# A nanobody against an EFTu/EF1A C-terminal domain-containing protein

The target is a translation elongation factor EFTu/EF1A C-terminal domain-containing protein from Gammaproteobacteria.

Target sequence: MPVEDKWYSIKVEAIVSLLPASESGRVNGITSGYRPNHNFGGPENVEMRMGQITVQNNEWITPGESKPVKIHFIMPDGYVVDLFPGLIWRIQEGGNLVGSGKITKLISSDVPVN

Starting nanobody, numbered sequentially along the chain: QVQLVESGGGLVQAGGSLRLSCAASGYTDSIFVIGWFRQAPGKEREGVAAMFWDGSGTLYADSVKGRFTISRDKGKNTVYLQMDSLKPEDTATYYCAALLEDPDGDLTDQWGQGTQVTVSS

Predicted starting complex, target first:
């Protein structure tokens, strides 16, 4: 009897870029532990994905900066987004665009969490 | 290290509502993600809803989007699943489940024993 997977744990390396504060209204930077909404469907999309950002060396990314990160996505079975190097997506707080990500490397993919 | 206990299941008429609770205890600082799964007799267990432990992000299965809401009281170790507009196909055992993360990023899961929800037509 197959044991069905429940959650998928996907880890990537990426570059995260924050918009200037004048564009997003976010005046503070972000650092490791940041858990924004991840939007892979464009500006009209309301379906978000869960992912926690870890900034390299636990540095800060301030508005207007771009830095390398690792991102740990958790996606329930049936809602997995195909992630690949070069993919660009929107980073949002609620519906407010605060930045973007670009995948540079897939570290681990579609690993079921038992 | 973490114990999960569900409550709030029962028998309800189609179109009705129930609120499930999941009380977490033990070393709850290790919880990364918490959520709900369900399994009907003879079917595979499926994800229903999940959220980061800090309440920041949530996710719902398409079949329950707009009808179910996962939430957590700020500062409390209880997670809720508000289930509205219930349908007979929502009949299942509902399990609370947590993803625990150690400092190295390794994940393990922890499951509750389940609570029965039965929706009559």

Every structure and every verdict on binding below is computed rather than measured.

1. The first candidate carries F52I+D109Y, in CDR2 and CDR3 of the binder. The starting design cannot be placed reliably on the target, so Phe52 and Asp109 have no assignable partners. The pair is predicted to be deleterious. The candidate's position is just as uncertain, and contacts offer no explanation.

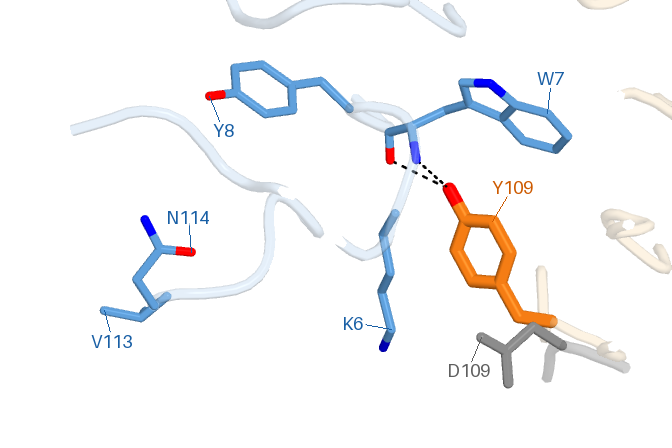
D109Y near target Lys6, Trp7, Tyr8, Val113 and Asn114, with the old side chain gray, the new one orange and target residues blue. Each close-up shows one of several predicted models, with close polar atoms joined by dashes; the text goes by what most predictions agree on, which may be fewer bonds.

2. S56N+G105D puts an amide in CDR2 and an acid in CDR3 of the starting design, again at positions with no defined contacts. The predicted effect is neutral, and the parent stays. Neither polar replacement gives the nanobody a settled place on the target.

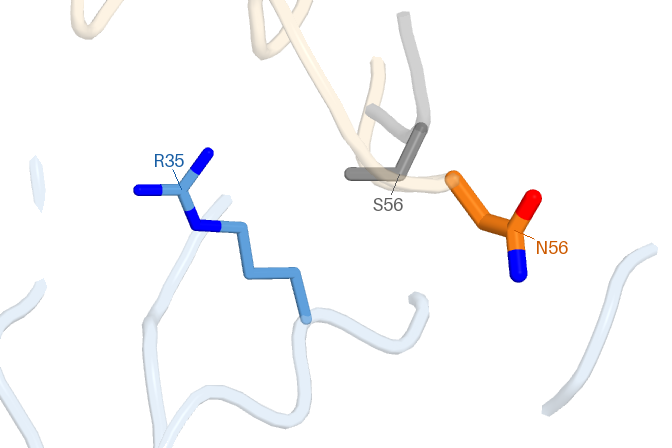
S56N beside target Arg35.

3. G57S+D109Q adds a hydroxyl to CDR2 and removes a negative charge from CDR3, where neither old residue has a known partner. The modelled interface improves, and this candidate becomes the parent. A defined complex now appears. Gln109 lies against target Trp7, Val113 and Asn114, hydrogen-bonding to the Val113 backbone and pairing main chain to main chain with Asn114. Ser57 only grazes target Arg35, Pro36, Asn37 and Met50. A neutral amide may suit the target's C-terminal tail better than a carboxylate, though the mutations cannot be credited separately.

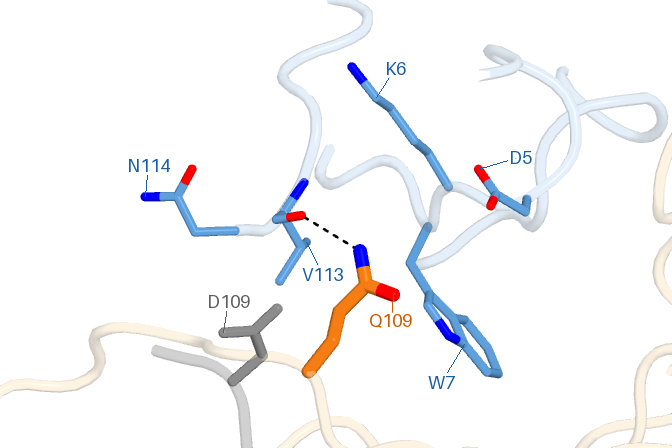
D109Q among target Asp5, Lys6, Trp7, Val113 and Asn114.

4. G35E+A50K replaces two small binder residues with long, charged ones. In the parent, Ala50 rests against target Trp7, which Gly35 just reaches. The mutations are predicted to destabilize the complex severely, and no reliable arrangement remains. The indole ring probably needs the room that small residues leave, and burying charges beside it would be costly.

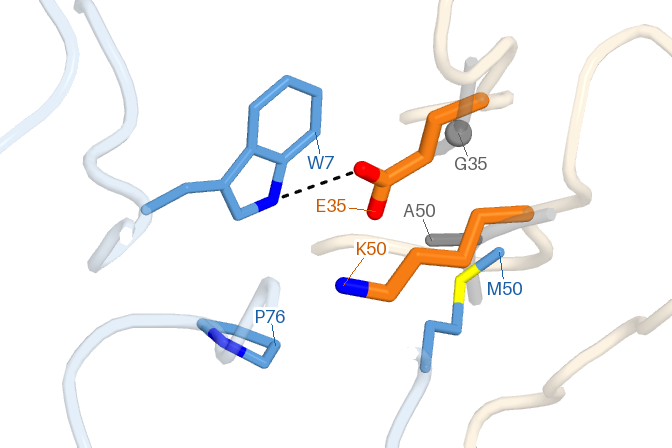
G35E+A50K with target Trp7, Met50 and Pro76.

5. F52Y+D54G alters CDR2, where Phe52 lies across target Arg35, Met50 and Gly51, and Asp54 forms a salt bridge with the same arginine. This is a much poorer predicted binder, with no dependable placement. Glycine cannot supply the ion pair, and the tyrosine hydroxyl may be hard to accommodate, so either change could be responsible.

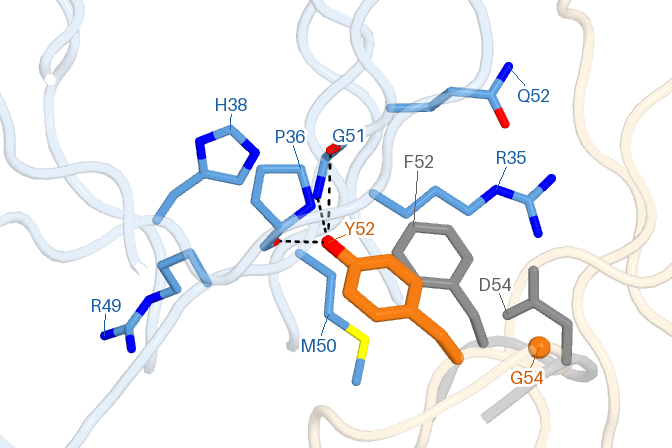
F52Y+D54G near target Arg35, Pro36, Met50, Gly51 and Gln52.

6. F52S+S56T removes the ring that covers target Arg35, Met50 and Gly51, and adds a methyl group to binder Ser56, which brushes that arginine. The modelled interface deteriorates sharply and loses its defined geometry. Asp54 is still present, so the acid is not enough in this setting. Loss of the aromatic surface is a likely cause, although Thr56 may contribute.

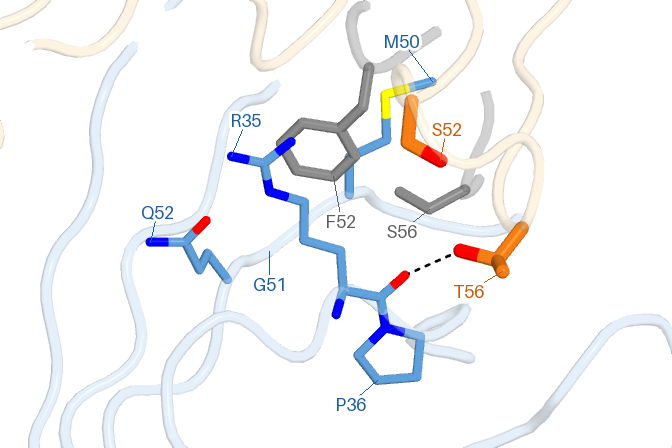
F52S+S56T facing target Arg35, Pro36, Met50, Gly51 and Gln52.

7. In F52H+D54S, an imidazole replaces the phenyl ring beside target Arg35 and Met50, and a hydroxyl replaces the salt-bridging carboxylate. The combination is predicted to diminish binding greatly. The new residues have no trustworthy contacts. A smaller, polar ring and an uncharged hydrogen-bonding group apparently cannot stand in for the original pairing of hydrophobic surface and negative charge.

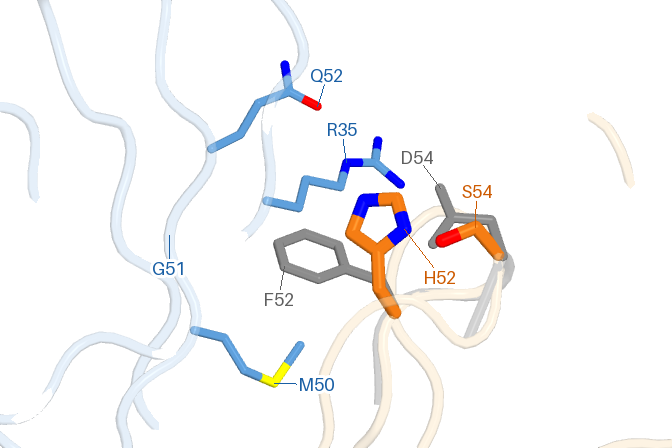
F52H+D54S laid onto the parent's pose, with target Arg35, Met50, Gly51 and Gln52.

8. F32A+T58S trims two binder side chains. Phe32 in CDR1 leans on target Arg35 and Ile74, whereas Thr58 has no persistent partner. The candidate is a poorer predicted binder, and its orientation becomes uncertain. Losing the phenyl ring is the more plausible cause, since alanine is too short to span the same target residues.

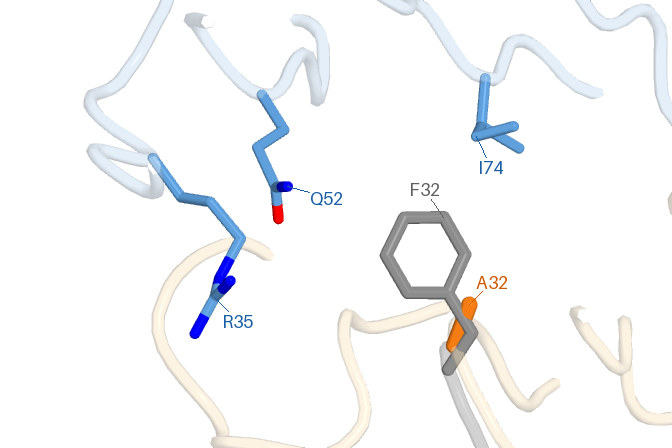
F32A next to target Arg35, Gln52 and Ile74.

9. F32A+F52Q replaces both rings that flank target Arg35, the first also reaching target Ile74 and the second target Met50 and Gly51. The change is predicted to be strongly deleterious, leaving no well-defined complex. The setback is larger than in candidate 8, which shares F32A, suggesting that flexible, polar glutamine is a poor substitute for Phe52.

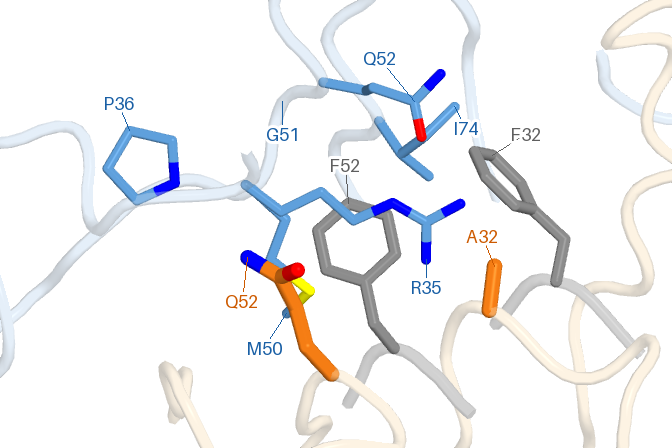
F32A+F52Q around target Arg35, Met50, Gly51, Gln52 and Ile74.

10. M51S+T108Y is made on candidate 3, still the parent. Binder Met51 has only marginal contact with target Met50, as does binder Thr108 with target Val113 and Asn114. The mutations are predicted to boost binding and are carried forward. Tyr108 settles against target Val113, while Ser51 stays peripheral. Elsewhere, binder Ser56, Ala97 and Leu99 gain contact with target Arg35, Trp7 and Pro112, respectively. Target Val113 loses its packing with Leu99 and Leu107 and its hydrogen bond from Gln109. The ring may offer this valine a better surface, but the rearrangement belongs to both mutations.

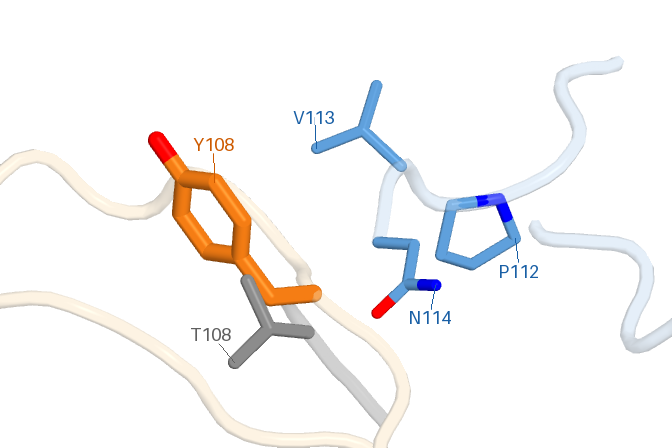
T108Y alongside target Pro112, Val113 and Asn114.

11. T58S+L59F changes adjacent CDR2 residues. In the new parent, Thr58 skims target Asn37, Met48 and Met50, and Leu59 sits against target Arg49, Pro76 and Tyr79. The pair is predicted to stabilize the complex, and this candidate takes over as parent. Ser58 keeps the same light contacts, whereas Phe59 meets target Met50, Pro76 and Asp77. Binder Ser57 also gains a hydrogen bond to the backbone of target Arg35. Aromatic rings pair well with methionine and proline, which may explain the gain, though Ser58 could help the loop adjust.

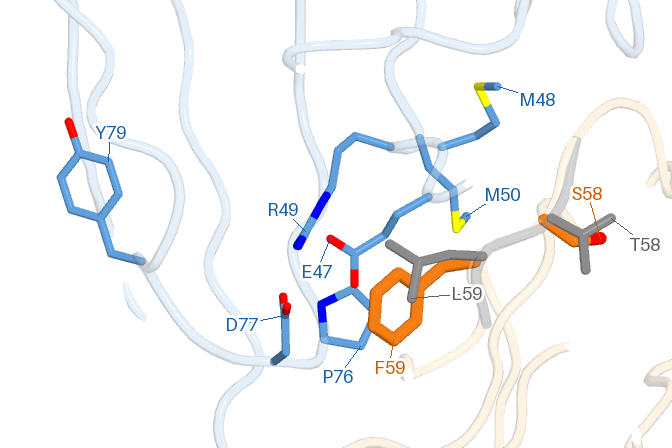
T58S+L59F with target Met48, Arg49, Met50, Pro76, Asp77 and Tyr79.

12. S57R+S58T replaces the serine bonded to the target Arg35 backbone and restores threonine at the fringe of target Asn37, Met48 and Met50. Predicted binding diminishes steeply, and the nanobody can no longer be positioned with confidence. Arginine probably crowds a site suited to a small hydroxyl while bringing positive charge near target Arg35. The reversion's share is unknown.

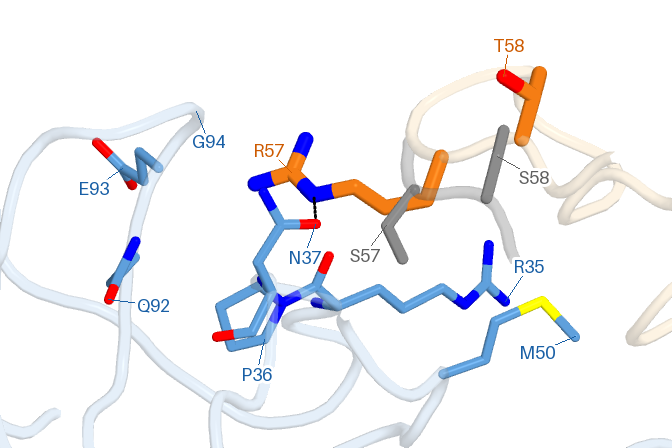
S57R+S58T near target Arg35, Pro36, Asn37, Met50 and Glu93.

13. V33Y+L107T changes two aliphatic binder residues. Val33 nestles among target Trp7, Met50 and Ile74, and Leu107 contacts target His72 and Pro112. The result is a far poorer predicted binder, without a settled binding mode. Tyrosine may be too large for the valine's niche, while threonine offers less nonpolar surface than leucine.

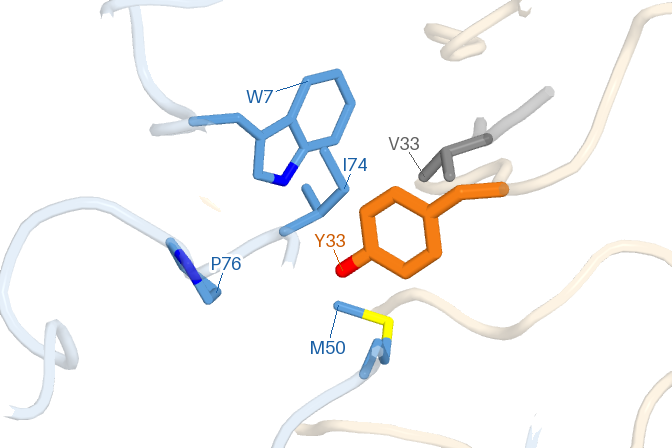
V33Y among target Trp7, Met50, Ile74 and Pro76.

14. F32W+Q109V alters CDR1 and CDR3. In this parent, Phe32 touches target Arg35, Gln52, His72 and Ile74. Gln109 contacts target Trp7, Pro112 and Asn114, bonds to the Pro112 backbone and shares a main-chain hydrogen bond with target Val113. The modelled interface deteriorates markedly. Trp32 retains target His72 and Ile74 and hydrogen-bonds to Gln52, but leaves Arg35. Val109 lies against target Trp7, Val113 and Asn114 without the former hydrogen bonds. Binder Val33, Phe52 and Ala97 each lose some packing, and binder Glu44 approaches the like-charged target Asp77. New contacts from Leu99 and Leu107 to target Val113 apparently cannot make up for these disturbances.

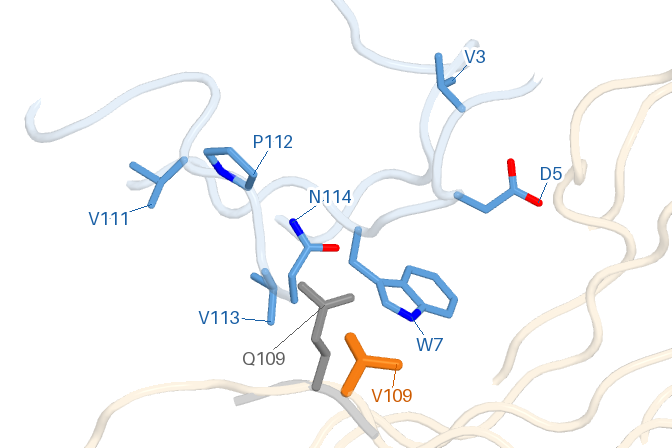
Q109V with target Trp7, Pro112, Val113 and Asn114.

15. A98G+Y108H modifies CDR3, where Ala98 just reaches target Trp7 and Tyr108 covers target Val113. The mutations are predicted to be neutral, so the parent is retained. His108 still lies against the valine, and Gly98 has no lasting contact. This suggests that either ring can serve at position 108 and that the Ala98 methyl group adds little.

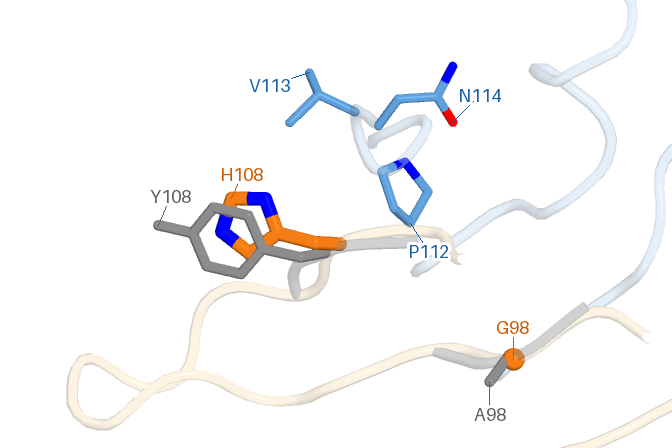
A98G+Y108H, shown with target Pro112, Val113 and Asn114.

16. F59L+Y108S exchanges the binder ring facing target Met50, Pro76 and Asp77, along with the one facing target Val113. A large destabilization of the complex is predicted. Leu59 contacts target Met50, Pro76 and Tyr79, but Ser108 finds no steady partner. Binder Phe37, Phe52 and Ser56 also lose their packing against target Pro76, Gln52 and Arg35, respectively. The rings may therefore help seat the wider interface, consistent with candidates 10 and 11.

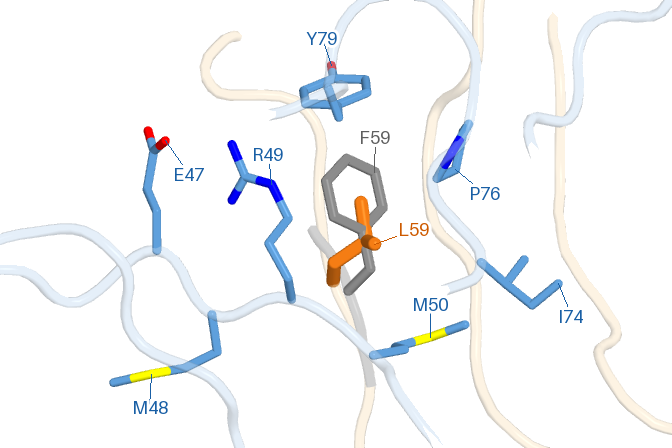
F59L amid target Arg49, Met50, Ile74, Pro76 and Tyr79.

17. S51Q+A98S enlarges two binder residues at the margin, Ser51 near target Met50 and Ala98 near target Trp7. The pair is predicted to be deleterious. Gln51 and Ser98 make the same faint contacts as their predecessors, so the contacts do not explain the decline.

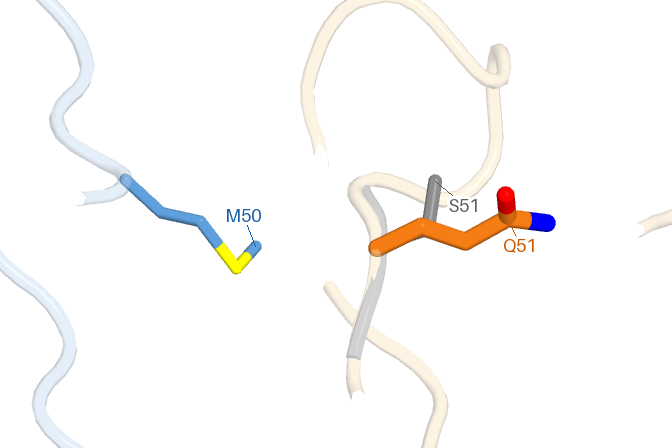
S51Q beside target Met50.

18. F32Y+F59L adds a hydroxyl to the ring touching target Arg35, Gln52, His72 and Ile74, and replaces the ring on target Met50, Pro76 and Asp77. The candidate is predicted to bind much more poorly. Tyr32 keeps only target Ile74, and Leu59 shifts to target Arg49 and Pro76. Both positions lose partners, which suggests that phenylalanine fits each better, although their effects are not separated.

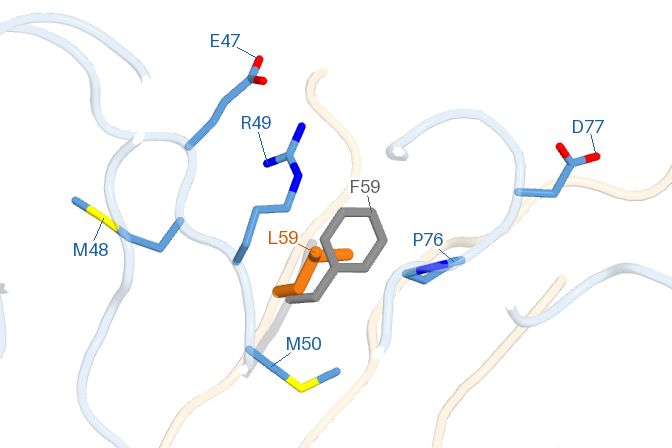
F59L near target Arg49, Met50, Pro76 and Asp77.

The best design overall is candidate 11, which carries M51S+G57S+T58S+L59F+T108Y+D109Q. It is a far better predicted binder than the starting nanobody, and its interface is modelled with confidence.

Final sequence: QVQLVESGGGLVQAGGSLRLSCAASGYTDSIFVIGWFRQAPGKEREGVAASFWDGSSSFYADSVKGRFTISRDKGKNTVYLQMDSLKPEDTATYYCAALLEDPDGDLYQQWGQGTQVTVSS

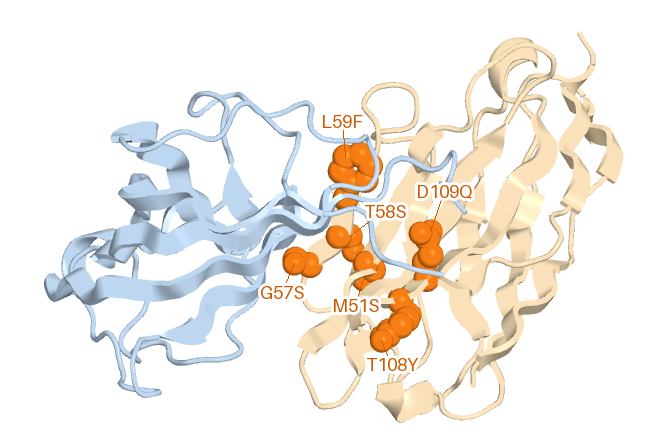
The final complex, with the target pale blue, the binder pale orange and side chains that differ from the start as orange spheres.

For this target, the predictions favor a largely nonpolar binding face with a few well-placed polar groups. Around target Arg35, they favor phenylalanines at binder positions 32 and 52, a salt-bridging Asp54 and a small Ser57 that can reach the backbone. The hydrophobic patch of target Trp7, Met50, Ile74 and Pro76 is matched by the binder's compact Val33, Ala50 and Ala97, together with Phe37, Phe59 and Leu99. Along the target's tail, from Pro112 to Asn114, the preferred binder residues are Leu107, a ring such as tyrosine or histidine at 108, and a hydrogen-bonding Gln109.

The predictions disfavor bulk or charge at binder positions 33, 35, 50 and 57, loss of the acid at 54, and removal of the rings at 32, 52, 59 and 108. Even other aromatic residues at 32 and 52 appear only in poorer candidates. Because every candidate changes two residues, these preferences are inferred from combinations and are best supported where several candidates agree.